The target is an N-acetyltransferase from Mesorhizobium.

Target sequence: MTQPEAGTADDISIRLRRSLAGDLPAPVWADGFTMRTFQPADARAVHKLLTETLQKEEKNFDLWWAQHSSDAEYDPALWFVVDDAEGRLVAVALCWTGDYLKYLAVHPSARRNGLAEALLLHVFAVFKARGASRLDLKTKVVENANAIRLYRRHGMVEVDWNG

Starting binder sequence: SEAFESALSTLLALAFILGDEEIRRELAEELRREGVDMSAEELLERFKRYQSAERAGVPHDPFTEEEKAKLRGIAERILERARRR

A model of the two together, with the target as the first chain:
């Protein structure tokens, strides 16, 4: 599970970038999981997932929702969620309009089904279709070592934050 | 920093998004008391630029380290008082 911008004080943050030029692999969705675009009614379930899977996420839902839904780069069309076969929201990828992946999270009960990979590939495809040349994220190196292996496997490379 | 961004994001959401008038008033008073030369509204606009620059990966930090320390302290004090209400 990854927190692109969170972690401990001693852990180093890096910025990773995927070039969106050329052909991109298509996402593959495991049987029993349905990806869909976020709707505001999903907000409580998304918030619950993030607080259960990430360090230092705002615990007060009303504040969390106000912060995110009022952000100038909020666009619910760039927020993607995955339901399991029982209709429970178990994974999320939340992006800002500035070609940036803010959150990528999978509930522990849904891990080992390729959901993080499928969401990441979906995000790349969406931003390419929007005309973006690249997609960025920031993440903590030690805390998110497994997620970083996933990112690097899918063509993300470390860049300086000034480009 | 992460603590700076978290505290400011929370404070400004309460003040401007949720419309808490006491928090807006307290913010203006604390900015003046600490000698931070900007209004609450200017702080909001500068914070938006801070977030946008961070996401875009451009080397532009609109705050000095001294300003960040003062603003973080202001936010934490106001938020602590608000939690007691």
């Amino acid at each position: 599970m990854t927190q692109p911008e969170a972690g401990t004080a001693d852990d180093i943050s890096i910025r990773l970038r995927r070039s969106l030029a050329g052909d991109l692999p298509a996402p593959v969705w495991a049987d029993g999981f349905t990806m869909r675009t976020f709707q505001p009614a999903d907000a409580r379930a998304v918030h619950k997932l993030l607080t259960e899977t990430l360090q230092k996420e705002e615990k007060n839902f009303d504040l969390w929702w106000a912060q995110h839904s009022s952000d100038a780069e909020y666009d619910p069309a760039l927020w993607f969620v995955v339901d399991d076969a029982e209709g429970r929201l178990v994974a999320v990828a939340l992006c800002w309009t500035g070609d940036y992946l803010k959150y990528l999270a999978v509930h522990p009960s849904a891990r080992r089904n390729g959901l993080a990979e499928a969401l990441l590939l979906h995000v790349f495809a969406v931003f390419k279709a929007r005309g973006a040349s690249r997609l960025d994220l920031k993440t903590k190196v030690v805390e998110n070592a497994n997620a970083i292996r996933l990112y690097r496997r899918h063509g993300m490379v470390e860049v300086d934050w000034n480009g | 920093s992460e603590a700076f961004e978290s505290a400011l994001s929370t404070l400004l959401a309460l003040a401007f998004i949720l419309g808490d008038e006491e928090i807006r008033r307290e913010l203006a008073e604390e900015l003046r008391r600490e000698g931070v030369d900007m209004s609450a509204e200017e702080l909001l606009e500068r914070f938006k630029r801070y977030q946008s620059a961070e996401r875009a990966g451009v080397p532009h930090d609109p705050f000095t380290e001294e300003e960040k320390a003062k603003l973080r302290g202001i936010a934490e004090r106001i938020l602590e008082r608000a939690r007691r209400r």

All structures and binding outcomes described here were computed, and none was measured.

The first mutant changed the binder's Glu2 to Tyr, Leu14 to Met and Arg55 to Gln. Glu2 had grazed the target's Lys56 and Lys140, and Leu14 had rested on its Leu63. Arg55, in helix 3, had formed salt bridges with target Asp71 and Glu73, lain against Trp96 and Tyr100, and made a backbone hydrogen bond to Arg15. The mutant ranked far worse than the start, with no reliable binding position. Glutamine cannot form salt bridges, a plausible cause, although the other edits may have contributed.

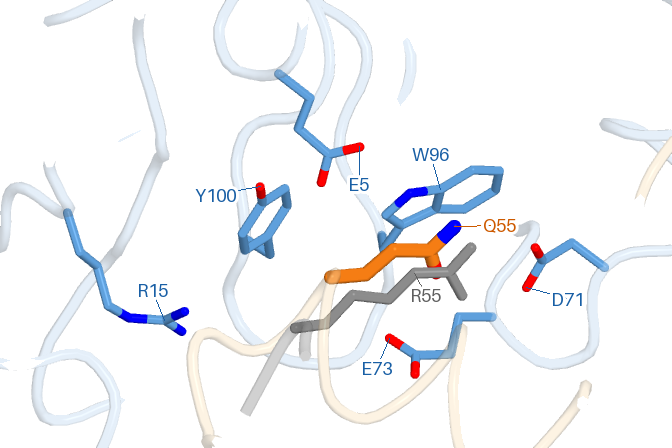
Arg55 to Gln, overlaid on the earlier pose near target Asp71, Glu73, Trp96 and Tyr100, with the old side chain gray, the new one orange and target residues blue. These views use one predicted model apiece and draw its polar contacts as dashes; the text counts only contacts that most of the models share.

The next mutant combined Arg55 to His with two loop edits, Val58 to Gln and His60 to Phe. Beside the arginine's network, Val58 had only brushed target Trp161, and His60 had no lasting partner. This too ranked far worse and could not be placed confidently. Histidine, short and mostly neutral, probably could not serve the acidic pair.

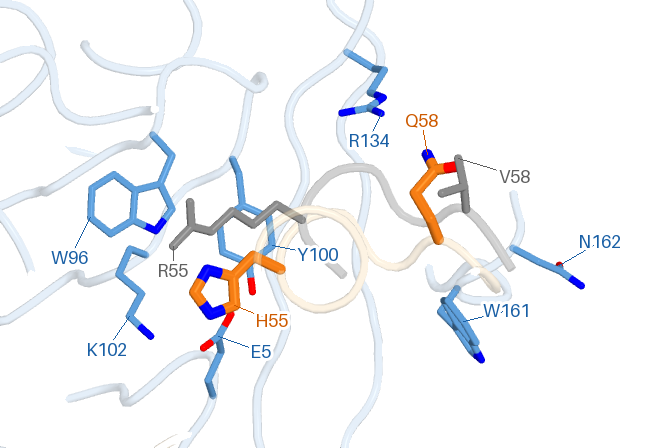
Arg55 to His and Val58 to Gln, overlaid on the earlier pose near target Trp96, Tyr100 and Trp161.

The same salt-bridging arginine and lightly touching valine were then changed as Arg55 to Lys and Val58 to Tyr. The result ranked worse. Lysine kept the bridge to target Asp71 and the aromatic packing but no longer bridged Glu73, while Tyr58 just reached target Asn162. Arginine's broad guanidinium group may span two acids better than an amine does.

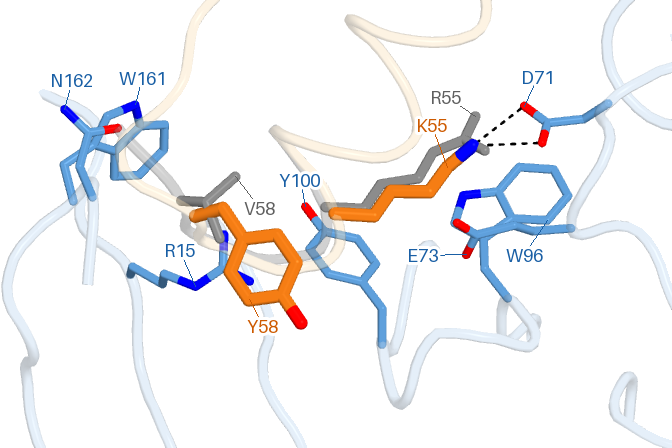
Arg55 to Lys and Val58 to Tyr, with target Asp71, Glu73, Trp96 and Tyr100.

In helix 1, Ala13 to Met and Leu14 to Val replaced residues lying against target Gln67 and Leu63, respectively. The mutant ranked worse. Met13 touched both, but Val14 made no stable contact, and binder Leu18 left target Ala66. Valine may have been too short, or methionine too bulky for the helices to sit closely.

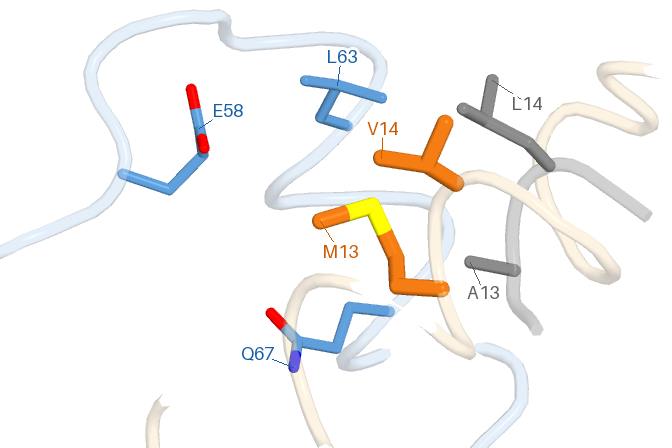
Ala13 to Met and Leu14 to Val, with target Leu63 and Gln67.

Ser6 to Glu, Glu54 to Met and Arg72 to Glu came next. Only Glu54 had engaged the target, through a salt bridge to Lys138 and a backbone hydrogen bond to Arg15. This mutant ranked better and became the current lead. Met54 kept the backbone bond and packed against target Gly163, although binder Pro59 loosened from target Asn162. Neither new glutamate found a partner. Nonpolar packing may have outweighed the salt bridge, but no edit was tested alone.

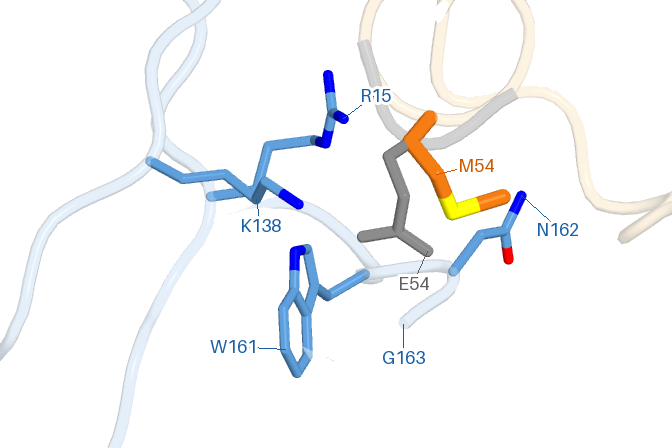
Glu54 to Met, with target Arg15, Lys138 and Gly163.

The new lead received Ser1 to Ala, Leu18 to Ser and Ser52 to Thr. Ser1 had been free of the target, Leu18 had covered its Leu63 and Ala66, and Ser52 had skimmed its Glu73. The combination ranked worse. Contacts at positions 1 and 52 were unchanged, whereas Ser18 lost both partners, suggesting that this nonpolar patch needed a larger, hydrophobic side chain.

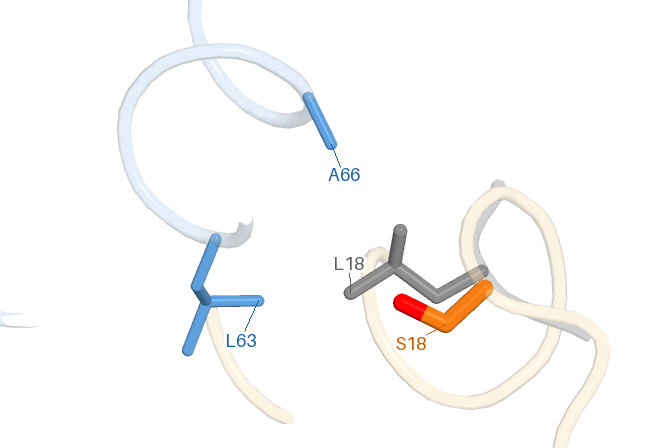
Leu18 to Ser, with target Leu63 and Ala66.

Leu14 to Ala and Arg55 to Leu altered the contact with target Leu63 and the network around target Asp71 and Glu73. The mutant ranked far worse, and the model found no dependable placement. Removing both packing and charge probably weakened separate parts of the interface at once.

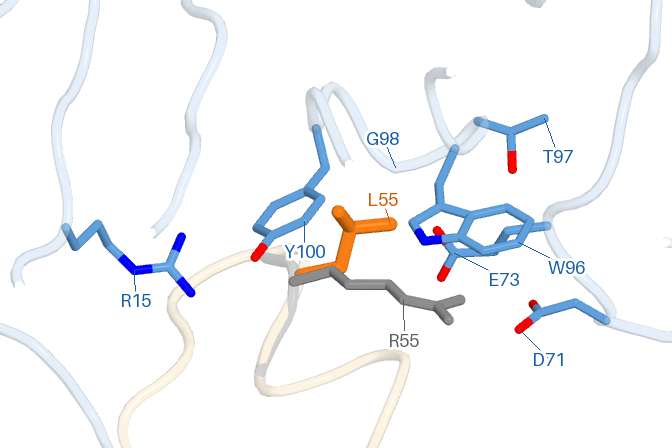
Arg55 to Leu, overlaid on the earlier pose near target Asp71, Glu73, Trp96 and Tyr100.

Ser9 to Lys and Ile17 to Asp replaced a serine at the edge of target Gln67 and an isoleucine resting on target Ala66 and Ser70. The pair ranked worse, even though Lys9 packed against Gln67 and Asp17 hydrogen-bonded to Ser70. Stripping water from these charged groups may have been costly, but the contacts did not settle the cause.

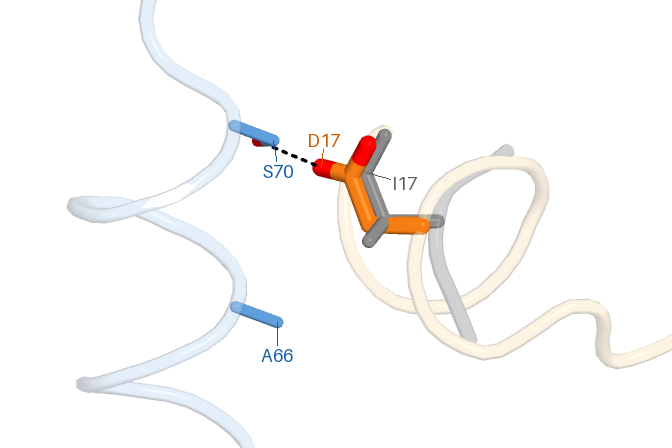
Ile17 to Asp, with target Ala66 and Ser70.

Another mutant carried Met54 to Ser, Ala56 to Ser and Pro59 to Lys. Met54 had packed on target Gly163, Ala56 had made a backbone hydrogen bond to target Arg134, and Pro59 had grazed target Asn162. It ranked worse than the current lead. Ser54 kept only the backbone bond to target Arg15, Ser56 lost its hydrogen bond, and Lys59 had no partner. Any of these losses could have mattered.

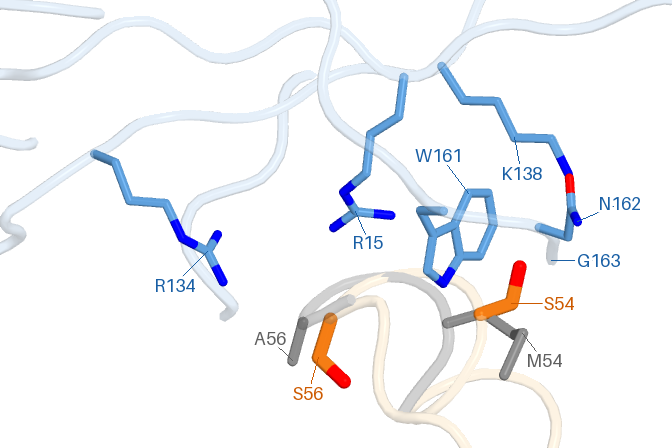
Met54 to Ser and Ala56 to Ser, with target Arg15, Arg134 and Gly163.

Ile17 to Lys revisited the residue against target Ala66 and Ser70, alongside Val36 to Ile in a loop without target contacts. The mutant ranked better, so both edits were kept. Lys17 packed only on Ser70, Ile36 stayed clear, and binder Leu18 left target Leu63. However, binder Glu6 gained a hydrogen bond to target Gln67 and a salt bridge to Lys102, while binder Ser9 settled against Gln67. A small adjustment of helix 1 may explain the gain.

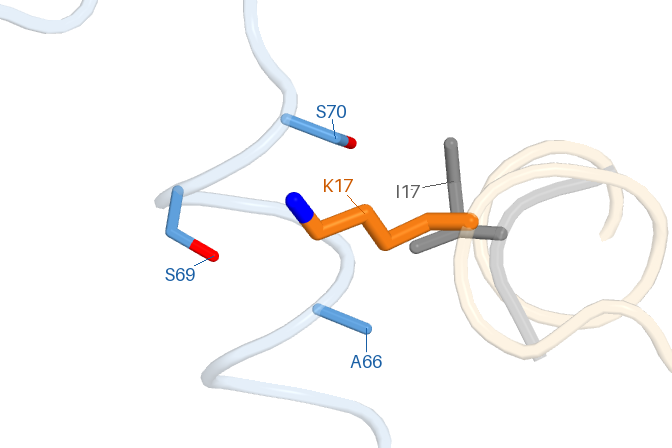
Ile17 to Lys, with target Ala66, Ser69 and Ser70.

Lys17 to Gly then removed the side chain lying on target Ser70, and Asp61 to Glu changed a loop residue with no stable contact. This mutant also ranked better and became the current lead. Gly17 hardly met Ser70, and Glu61 remained unpaired. Binder Arg83 gained packing on target Leu63, while binder Ser9 lost a hydrogen bond to target Gln67 and Pro59 lost packing on target Asn162. The contacts offered no clear explanation, but position 17 apparently needed no side chain.

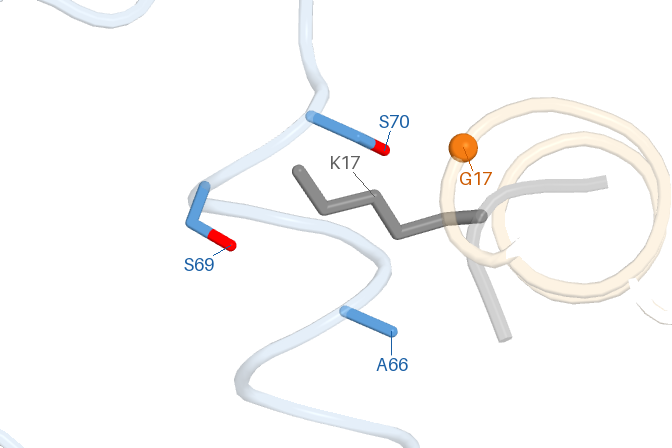
Lys17 to Gly, with target Ala66, Ser69 and Ser70.

Leu18 to Asp was paired with Met54 to Lys. In the current lead, Leu18 lay on target Ala66, and Met54 on target Tyr100 and Trp161. The mutant ranked far worse. Asp18 scarcely reached Ala66, and Lys54 lost the aromatic packing and sat near target Lys138. Lost hydrophobic contact and repulsion between the lysines were the likely causes.

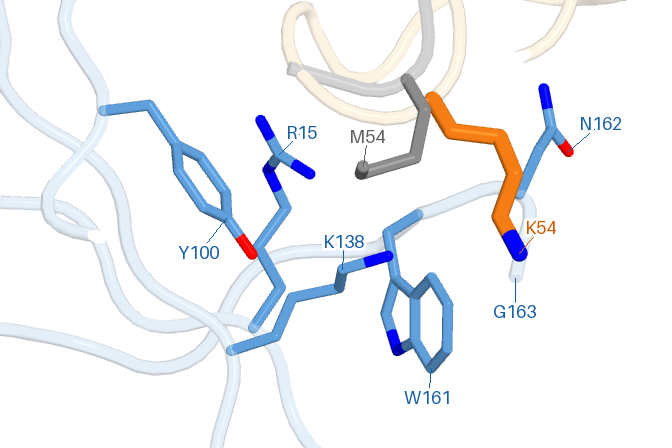
Met54 to Lys, with target Tyr100, Lys138 and Trp161.

Leu14 to Gln, Gln51 to Glu and His60 to Glu altered residues that had packed on target Leu63, brushed Asp71 and packed on Gly163, respectively. Together they ranked far worse. Gln14 still met Leu63, but Glu51 brought negative charge near Asp71, and Glu60 lost contact. The binder shifted, gaining a hydrogen bond from Ser52 to target Glu73 but losing its Glu6 and Ser9 contacts. Repulsion and a polar group against leucine may both have contributed.

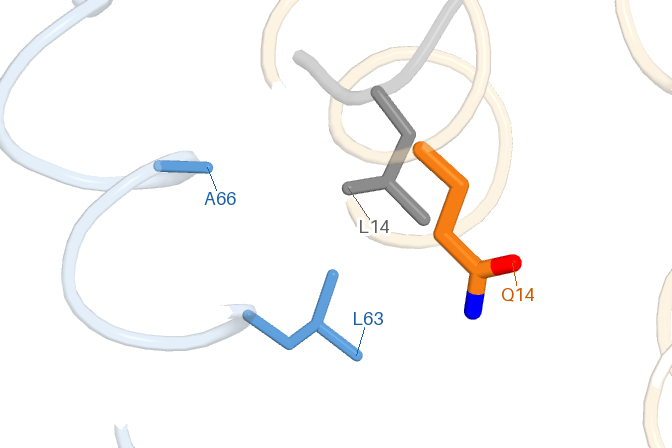
Leu14 to Gln, with target Leu63 and Ala66.

Thr10 to Asn accompanied Met54 to Lys in another mutant. Thr10 had packed on target Leu63 and hydrogen-bonded to Gln67, while Met54 had lain against the aromatic pair. Their replacement ranked far worse. Asn10 kept the packing without the hydrogen bond, and binder Glu6 lost its partners. Lys54 again approached target Lys138, supporting the idea of repulsion there.

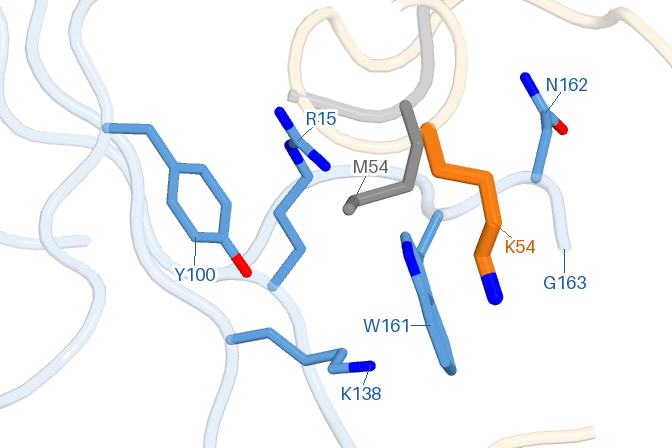
Met54 to Lys, with target Arg15, Lys138 and Gly163.

Met54 to Lys and Arg55 to Trp changed neighbors that had together covered target Trp96, Tyr100 and Trp161 and bridged Asp71 and Glu73. The mutant ranked far worse, and its position on the target was uncertain. The positive charge had probably moved from a site that welcomed it to one that repelled it.

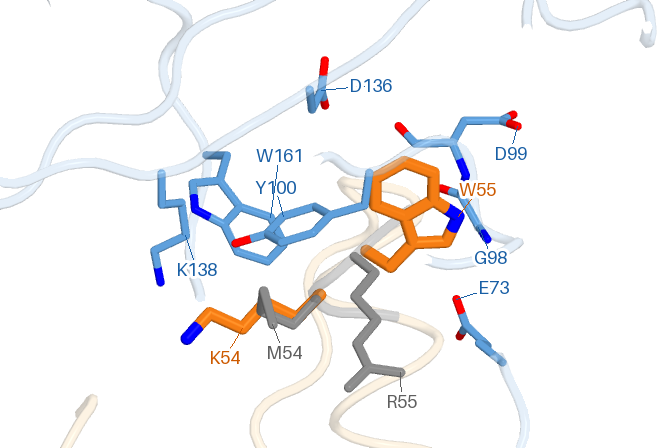
Met54 to Lys and Arg55 to Trp, overlaid on the earlier pose near target Glu73, Tyr100 and Lys138.

Ala13 to Val and Val58 to Ile enlarged residues that had rested on target Ala66 and grazed Trp161, respectively. These modest edits ranked far worse. Val13 touched target Leu63, Ala66 and Gln67, while Ile58 lost contact. Binder Glu2 gained a salt bridge to target Lys140, but binder Glu6 and Ser9 lost their partners. As with methionine, extra bulk at position 13 may have pushed helix 1 out of place.

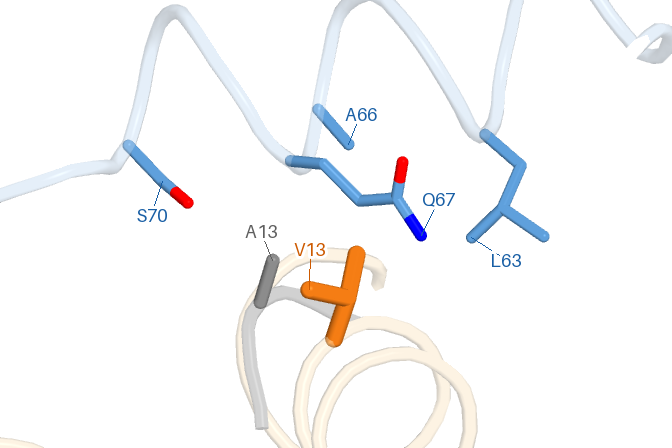
Ala13 to Val, with target Leu63, Ala66 and Gln67.

Met54 to Thr and Ala56 to Glu replaced the residue on target Tyr100 and Trp161 and the one whose backbone bonded to Arg134. This mutant ranked far worse. Thr54 kept only its backbone bond to target Arg15, Glu56 lost its own and lay near target Glu73, and binder Glu6 and Ser9 again disengaged. Lost packing and repulsion between the acids probably combined.

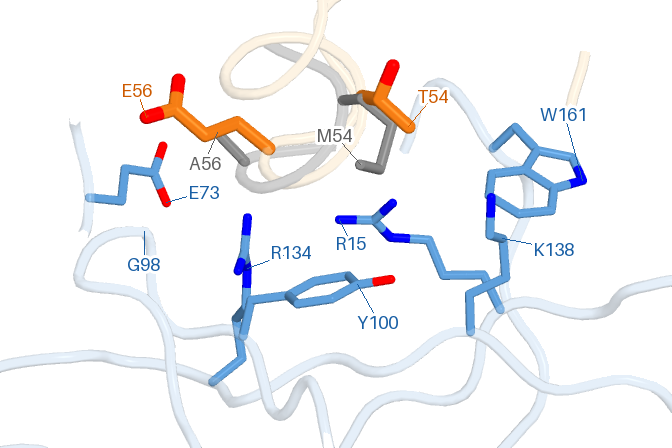
Met54 to Thr and Ala56 to Glu, with target Glu73, Tyr100, Arg134 and Trp161.

The best design was therefore the lead carrying Ser6 to Glu, Ile17 to Gly, Val36 to Ile, Glu54 to Met, Asp61 to Glu and Arg72 to Glu. It ranked far better than the start, with a confidently predicted interface.

Final binder sequence: SEAFEEALSTLLALAFGLGDEEIRRELAEELRREGIDMSAEELLERFKRYQSAMRAGVPHEPFTEEEKAKLEGIAERILERARRR

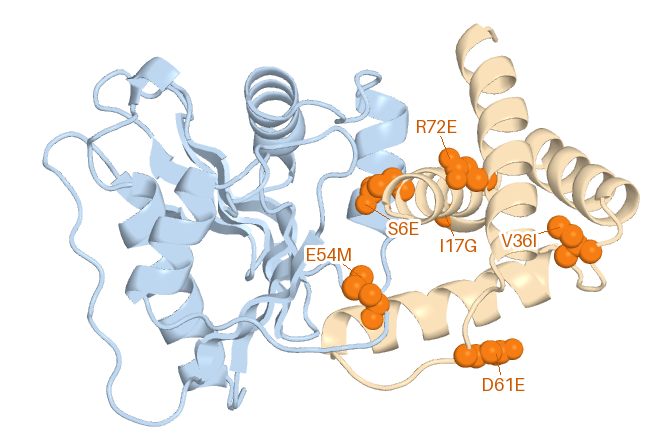
The final complex, with the target pale blue, the binder pale orange and side chains that differ from the start as orange spheres.

The predictions favor a binder that holds this target in two regions, although edits were always tested in groups. In helix 3, they favor arginine at position 55, bridging target Asp71 and Glu73 while lying against Trp96 and Tyr100. Beside it, they favor a long nonpolar side chain at 54, such as methionine, against target Tyr100 and Trp161, and alanine at 56. The backbone of these residues bonds to target Arg15 and Arg134.

In helix 1, the predictions favor leucines at 14 and 18 and a small alanine at 13 against target Leu63 and Ala66. Binder Thr10 and Glu6 supply hydrogen bonds to target Gln67, and Glu6 also pairs with target Lys102. Position 17 can be as small as glycine. At the margins, binder His60 meets target Gly163, and binder Arg83 meets target Glu58 and Leu63. The predictions disfavor replacing Arg55, enlarging Ala13, shortening either leucine or making it polar, placing positive charge at 54 near target Lys138, and placing acids at 51 or 56 near target Asp71 and Glu73.